Mutating a nanobody against a putative ArsR family regulatory protein

Our target is a putative ArsR family regulatory protein from Pseudomonadota. The site we are considering spans helices, strands and the loops between them.

The target sequence: MSIDLDEIIKALAHPVRRDILNWLKDPKVQFPEQVHNHEYGICAGQIDQRCGLSQSTVSAHLATLQRAGLISSQKAGQWHFFRRNEDVIQAFIQAITEELSLPQ

The starting binder, a nanobody of 124 residues: QVQLQESGGGLVQAGESLRLSCAASGGTSSINAMGWFRQAPGKEREFVASIDVGDGETYAMDFVKGRFTISRDNSKNTLYLQMNSLKPEDTAVYYCAAEADIVDGDRSYYKDYWGQGTQVTVSS

Modelled complex:
Amino acid sequence: MSIDLDEIIKALAHPVRRDILNWLKDPKVQFPEQVHNHEYGICAGQIDQRCGLSQSTVSAHLATLQRAGLISSQKAGQWHFFRRNEDVIQAFIQAITEELSLPQ
Amino acid sequence: QVQLQESGGGLVQAGESLRLSCAASGGTSSINAMGWFRQAPGKEREFVASIDVGDGETYAMDFVKGRFTISRDNSKNTLYLQMNSLKPEDTAVYYCAAEADIVDGDRSYYKDYWGQGTQVTVSS
Repeated sequence: MSIDLDEIIKALAHPVRRDILNWLKDPKVQFPEQVHNHEYGICAGQIDQRCGLSQSTVSAHLATLQRAGLISSQKAGQWHFFRRNEDVIQAFIQAITEELSLPQ
Repeated sequence: QVQLQESGGGLVQAGESLRLSCAASGGTSSINAMGWFRQAPGKEREFVASIDVGDGETYAMDFVKGRFTISRDNSKNTLYLQMNSLKPEDTAVYYCAAEADIVDGDRSYYKDYWGQGTQVTVSS
């Protein structure tokens, strides 16, 4: 799996984007009011509401996370659902650990 | 304050047709999209079909493609779902949904509204 380390670091350099990633760890707990199937992920409207920011602002954050490969979307009609890319997130954690860790 | 009221559900035999209706009222000028979802016993609510209020673009899931047709009467703010060639697997409560823009002070965000649901039961 190939990841863009610089792009991921840039995407994580905003607290709202980190909040979104953290909330998506446990969608049923963090978004209990979503009645859509949580297997699709979390719809943009639920993320908008939780952020308390405009839809255009949140959409830009989601686009940044998606360009970095940290989340992916599934479209169901006009509804967009977002999920974490766990393989990408794990590969990033491993890569940054190897790059910054002291030798054992 | 969007309010949605479904109607048209019922008991039918496999192969028959039903037409569901959803009347929207209250704050309807803020609606961006409308759609149908369904919830079978023991399952989470799943997307069926939707329509964009502005340009009329429609989308339907593969499991209903060719059998179900979504449409909307803009003058009446009424959403329809024509369900043909019904199967027992289509048995579910069908919910109307609307996505709307909400303006709260200096910000806007999307909010989903739901009807109470209408039961569709397809016997073999």

Every structure and binding effect here, however believable, is computed rather than measured. Residues are numbered sequentially along each chain, not by an antibody scheme. All mutations are in the binder, and each mutant is made from and compared with the template, the best design so far.

Q: Is the p.Ser50Asn mutant a poorer binder than the template?

A: Yes, it is predicted to be poorer. This CDR2 mutation replaces a small hydroxyl with a larger amide. Neither design can be placed reliably on the target, so contacts offer no explanation.

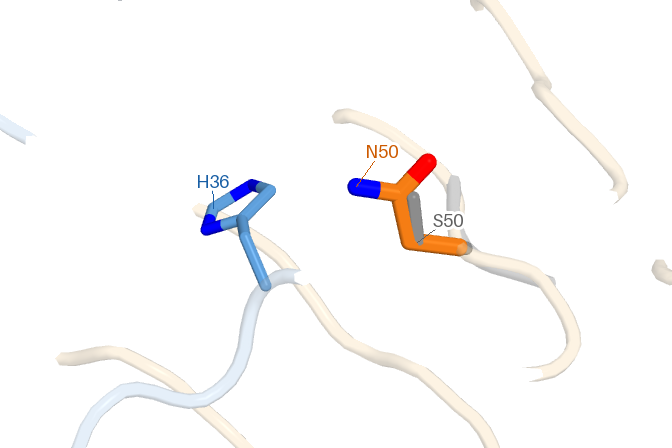
The p.Ser50Asn mutation with the old binder laid onto the new pose, showing the old side chain in gray, the new one in orange and target His36 in blue. Only one of the repeated predictions is pictured each time, with dashes for its possible hydrogen bonds; the text follows the consensus of the predictions, so the two can differ.

Q: Does p.Gly35Asn + p.Tyr59Arg help or hurt?

A: It hurts predicted binding. CDR1 gains a side chain where it had none, and CDR2 trades an aromatic ring for a positive charge. How the binder docks remains uncertain.

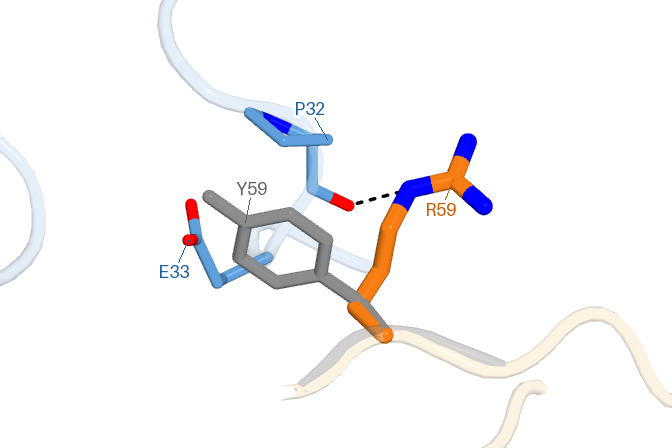
The p.Tyr59Arg mutation with target Pro32 and Glu33, the old binder overlaid on the new pose.

Q: Now, p.Ala33His + p.Tyr109Asn: good idea or bad idea for binding?

A: Bad idea; modelled binding drops. A ring enters CDR1 and another leaves CDR3, but without a trustworthy pose we cannot say what either meets.

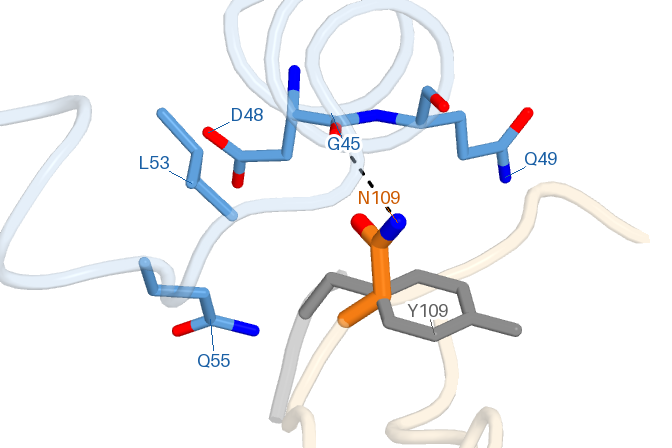
The p.Tyr109Asn mutation with target Asp48, Gln49 and Gln55.

Q: Is the p.Ala97Leu + p.Asp112Gly mutant going to bind worse?

A: Yes, worse, according to the prediction. CDR3 gains hydrophobic bulk near one end and swaps an acid for flexible glycine near the other, still with no settled position on the target.

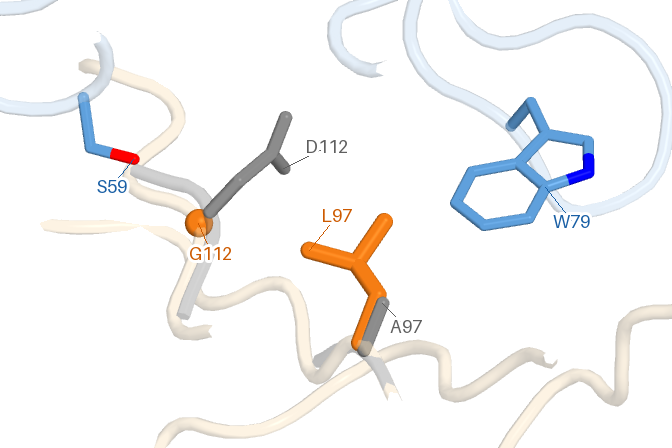
The p.Ala97Leu + p.Asp112Gly mutations with target Ser59 and Trp79, the old binder overlaid on the new pose.

Q: What consequence does p.Gly35Ser + p.Glu99Asp have for binding?

A: Computed binding becomes weaker. CDR1 gains a hydroxyl, and the CDR3 acid shortens while keeping its charge. The pose is again too doubtful to interpret, and the starting design remains the template.

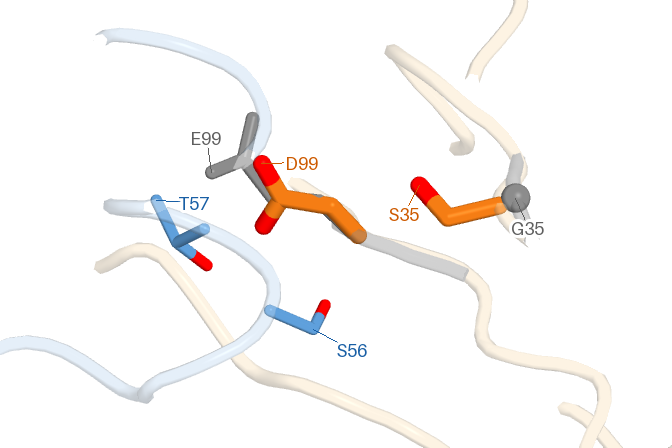
The p.Gly35Ser + p.Glu99Asp mutations with target Ser56 and Thr57, the old binder overlaid on the new pose.

Q: Does p.Tyr110Arg sacrifice binding strength?

A: No, predicted strength improves, and a credible pose appears. In CDR3, Arg110 forms a salt bridge with target Asp48, which also hydrogen-bonds to the arginine's backbone. The arginine also rests against target Ala44 and Gln55 and hydrogen-bonds to target Ser59. Its long, positive side chain probably suits this acidic, polar patch of helices in a way neutral tyrosine cannot. This mutant becomes the template.

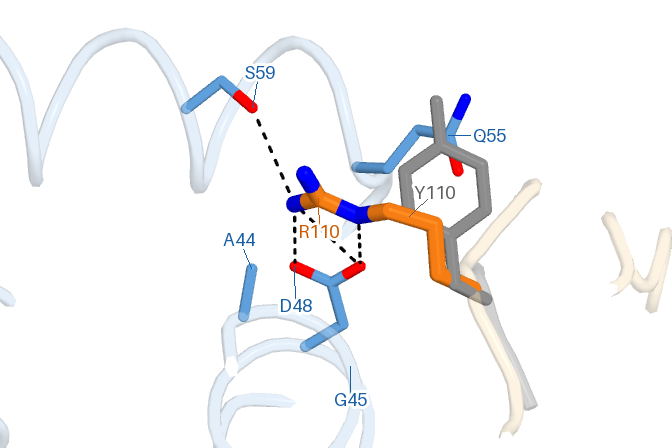
The p.Tyr110Arg mutation with target Ala44, Asp48, Gln55 and Ser59.

Q: Is the p.Glu99Leu + p.Ser108Ile mutant a poorer binder than the template?

A: No, it is predicted to be a far better one. Binder Glu99 lies against target Trp79, and Leu99 keeps that contact while also reaching target Gln78. A hydrophobic side chain plausibly suits the indole better than a carboxylate, which is costly to strip of water.

Binder Ile108 retains the serine's backbone-to-backbone hydrogen bond with target Gln55, packs against that residue, and bonds through its backbone to target Ser54. Elsewhere, binder Glu44 gains a hydrogen bond to target His38 and binder Arg110 gains one to the target Gln55 backbone, while binder Ser50 loses its packing against target Trp79. We cannot divide the credit between the mutations, and both go forward.

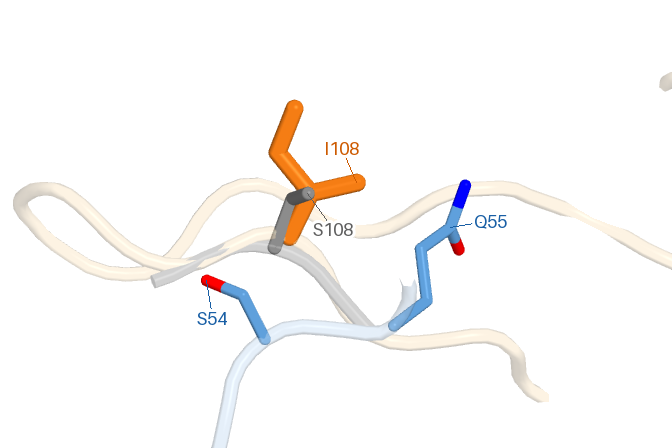
The p.Ser108Ile mutation with target Ser54 and Gln55.

Q: Does p.Ile108Asp + p.Arg110Tyr help or hurt?

A: It hurts badly in the model. Binder Tyr110 merely leans on target Gln55, giving up the salt bridge to target Asp48 and the rest of the arginine's network. Binder Asp108 adds a hydrogen bond to target Gln55 but loses the one to target Ser54. Removing the arginine is a likely cause, though the new acid may contribute.

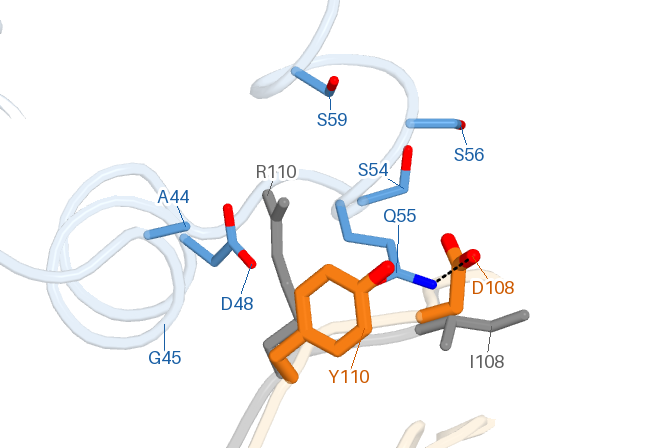
The p.Ile108Asp + p.Arg110Tyr mutations with target Asp48, Ser54, Gln55 and Ser59.

Q: How about p.Tyr59His + p.Asp101Gln: good idea or bad idea?

A: Bad idea; predicted binding drops sharply. Binder Tyr59 covers Gly77 and Gln78 in a target loop, whereas the smaller histidine reaches only the glycine. In CDR3, Gln101 packs against and hydrogen-bonds to target Gln55, which the aspartate only grazes. Meanwhile, binder Arg110 loses the bond from its backbone to that glutamine, and binder Glu44 stops packing against target His38. The local gain apparently cannot repay these losses.

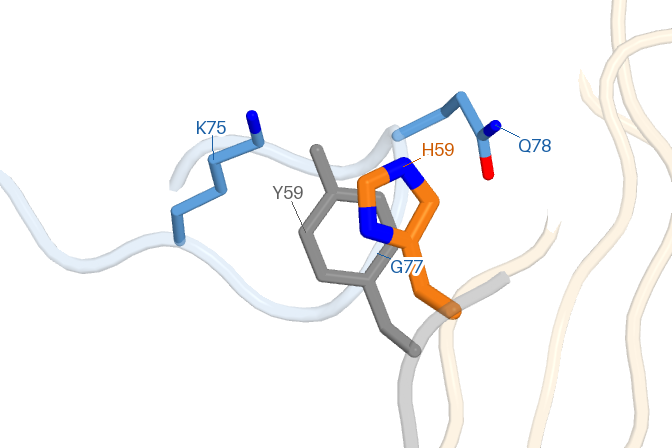
The p.Tyr59His mutation with target Lys75, Gly77 and Gln78.

Q: Is the p.Ala98Glu + p.Leu99Tyr mutant going to bind worse?

A: Yes, it is expected to. Binder Ala98 brushes target Trp79, while Glu98 brings a charge with no steady partner on the target. Binder Tyr99 stays on target Trp79 but loses target Gln78, perhaps because a rigid ring fits less well than branched leucine. The bond from the binder's Arg110 backbone to target Gln55 also goes.

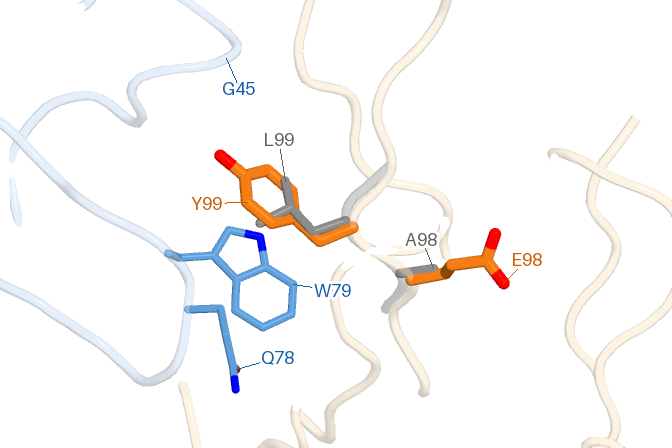
The p.Ala98Glu + p.Leu99Tyr mutations with target Gly45, Gln78 and Trp79.

Q: What consequence does p.Ser50Pro + p.Leu99Tyr have?

A: Predicted binding becomes much weaker, and the pose is no longer reliable. In the template, binder Ser50 lightly touches target Gly77, Gln78 and Trp79, the patch where binder Leu99 packs. Proline restricts the backbone and lacks an amide hydrogen, so it may distort this surface, but its effect is not isolated from the tyrosine's.

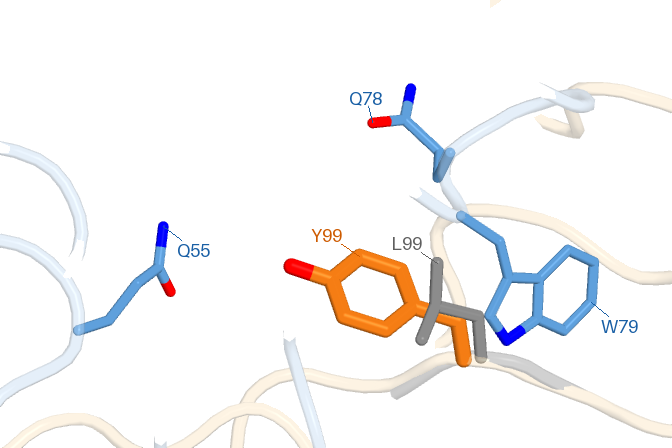
The p.Leu99Tyr mutation with target Gln55, Gln78 and Trp79.

Q: Does p.Asp112Glu sacrifice binding strength?

A: Yes, computed strength falls. Either acid hydrogen-bonds to target His36 and Trp79 and sits against the histidine, and binder Ser50 even gains packing on the tryptophan. The contacts do not explain the loss, although a longer side chain may cost more to hold still.

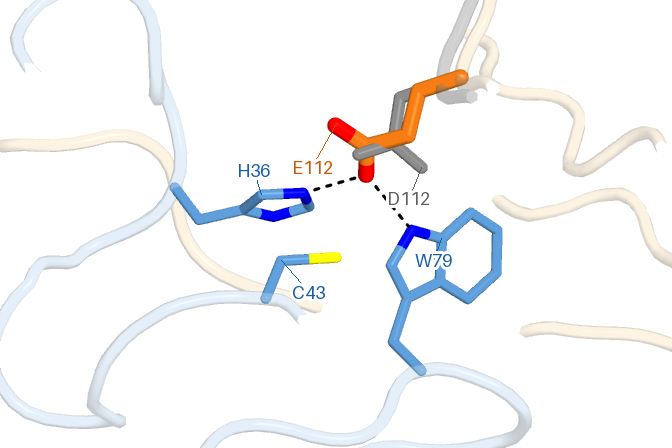
The p.Asp112Glu mutation with target His36, Cys43 and Trp79.

Q: Is the p.Asn32Lys + p.Ile108Ser mutant a poorer binder than the template?

A: No, it is modelled as a better binder. The restored Ser108 keeps the backbone bonds to target Ser54 and Gln55, and replaces isoleucine's packing with a side-chain hydrogen bond to the glutamine. The bond from the binder's Arg110 backbone to that glutamine disappears, so it seems dispensable. In CDR1, neither Asn32 nor Lys32 holds a lasting target contact. Serine offers the more visible explanation, but lysine could act indirectly. Both enter the template.

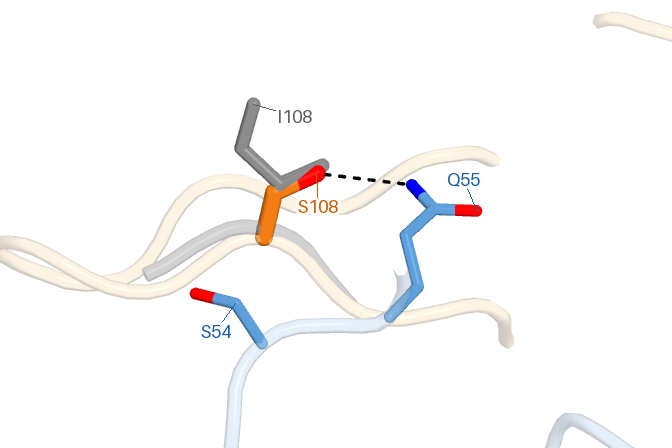
The p.Ile108Ser mutation with target Ser54 and Gln55.

Q: Does p.Ser108Tyr + p.Tyr109Ala help or hurt?

A: It hurts, by prediction. Binder Tyr108 preserves the backbone pairing with target Gln55 and packs there, but lacks serine's other hydrogen bonds. Binder Ala109 scarcely reaches target Asp48 and Gln49, where the tyrosine lies in the template. Nearby, binder Arg107 shifts its hydrogen bond from the backbone of target Gly52 to that of target Leu53, and target Gln55 trades a bond with binder Asp101 for one with the binder's Arg110 backbone. Either mutation could be responsible.

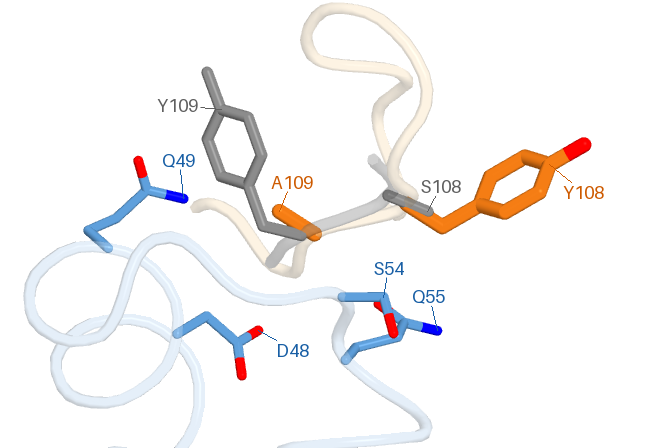
The p.Ser108Tyr + p.Tyr109Ala mutations with target Asp48, Gln49, Ser54 and Gln55.

Q: And p.Lys111Val: good idea or bad idea for binding?

A: Bad idea; predicted affinity falls steeply. Binder Lys111 only skims target Gln49, and valine makes no steady contact, so the contacts hardly account for the size of the loss. The missing charge or valine's branching might unsettle CDR3 beside its Arg110.

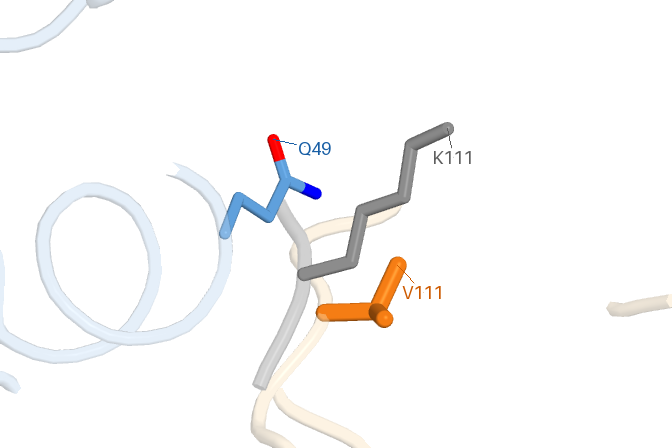
The p.Lys111Val mutation with target Gln49.

Q: Is the p.Tyr59Thr + p.Ala97Gly mutant going to bind worse?

A: Yes, worse in the model. Binder Thr59 keeps target Gly77 but loses target Gln78, and binder Gly97 lacks the methyl that rests on target Trp79. The framework adjusts too: Arg45 and Phe47 lose packing against target His36 and Trp79 respectively, and Phe47 moves its backbone bond from target Asn37 to target Tyr40. Binder Asp112 gains a bond to target His36, but the smaller side chains probably leave the interface less well filled.

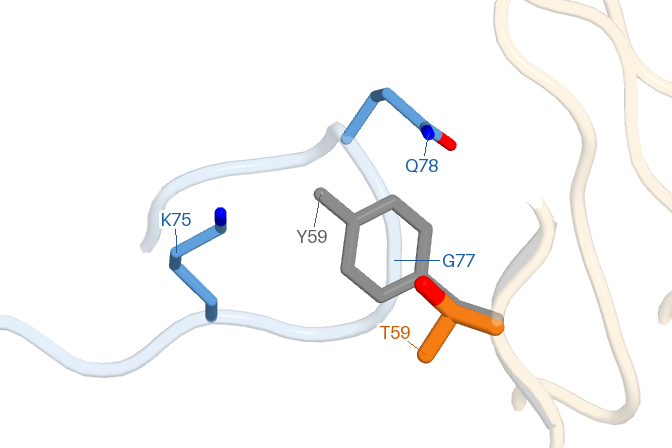
The p.Tyr59Thr mutation with target Lys75, Gly77 and Gln78.

The best design overall is p.Asn32Lys + p.Glu99Leu + p.Tyr110Arg, with position 108 back at its original serine. It has a confidently modelled interface and is predicted to bind far better than the starting nanobody.

Its sequence: QVQLQESGGGLVQAGESLRLSCAASGGTSSIKAMGWFRQAPGKEREFVASIDVGDGETYAMDFVKGRFTISRDNSKNTLYLQMNSLKPEDTAVYYCAALADIVDGDRSYRKDYWGQGTQVTVSS

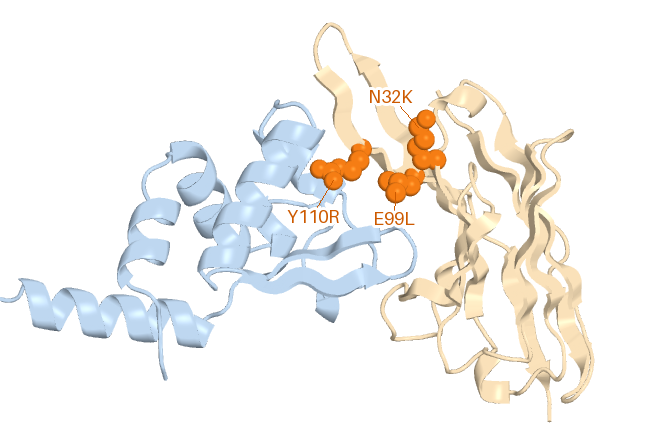
The whole final complex, with the target pale blue, the binder pale orange and the side chains that differ from the start as orange spheres.

So what does this target want? The predictions favor arginine at binder position 110, facing target Asp48 and Ser59, the only gain traced to a single mutation. Around target Gly77, Gln78 and Trp79, they favor close packing by binder Leu99, Ala97 and Tyr59. Along CDR3, they favor a small hydroxyl at 108 for target Gln55, though isoleucine is accommodated, with tyrosine at 109, lysine at 111 and the shorter acid at 112. Framework residues Phe37, Glu44, Arg45, Phe47 and Trp114, none of them mutated here, cover the target from Val35 to His38.

The predictions argue against valine at binder position 111 and glutamate at 112. With less certainty, because these mutations come in pairs, they also discourage shrinking the side chains at 59, 97 or 109, and placing proline at 50, tyrosine at 99, or aspartate or tyrosine at 108.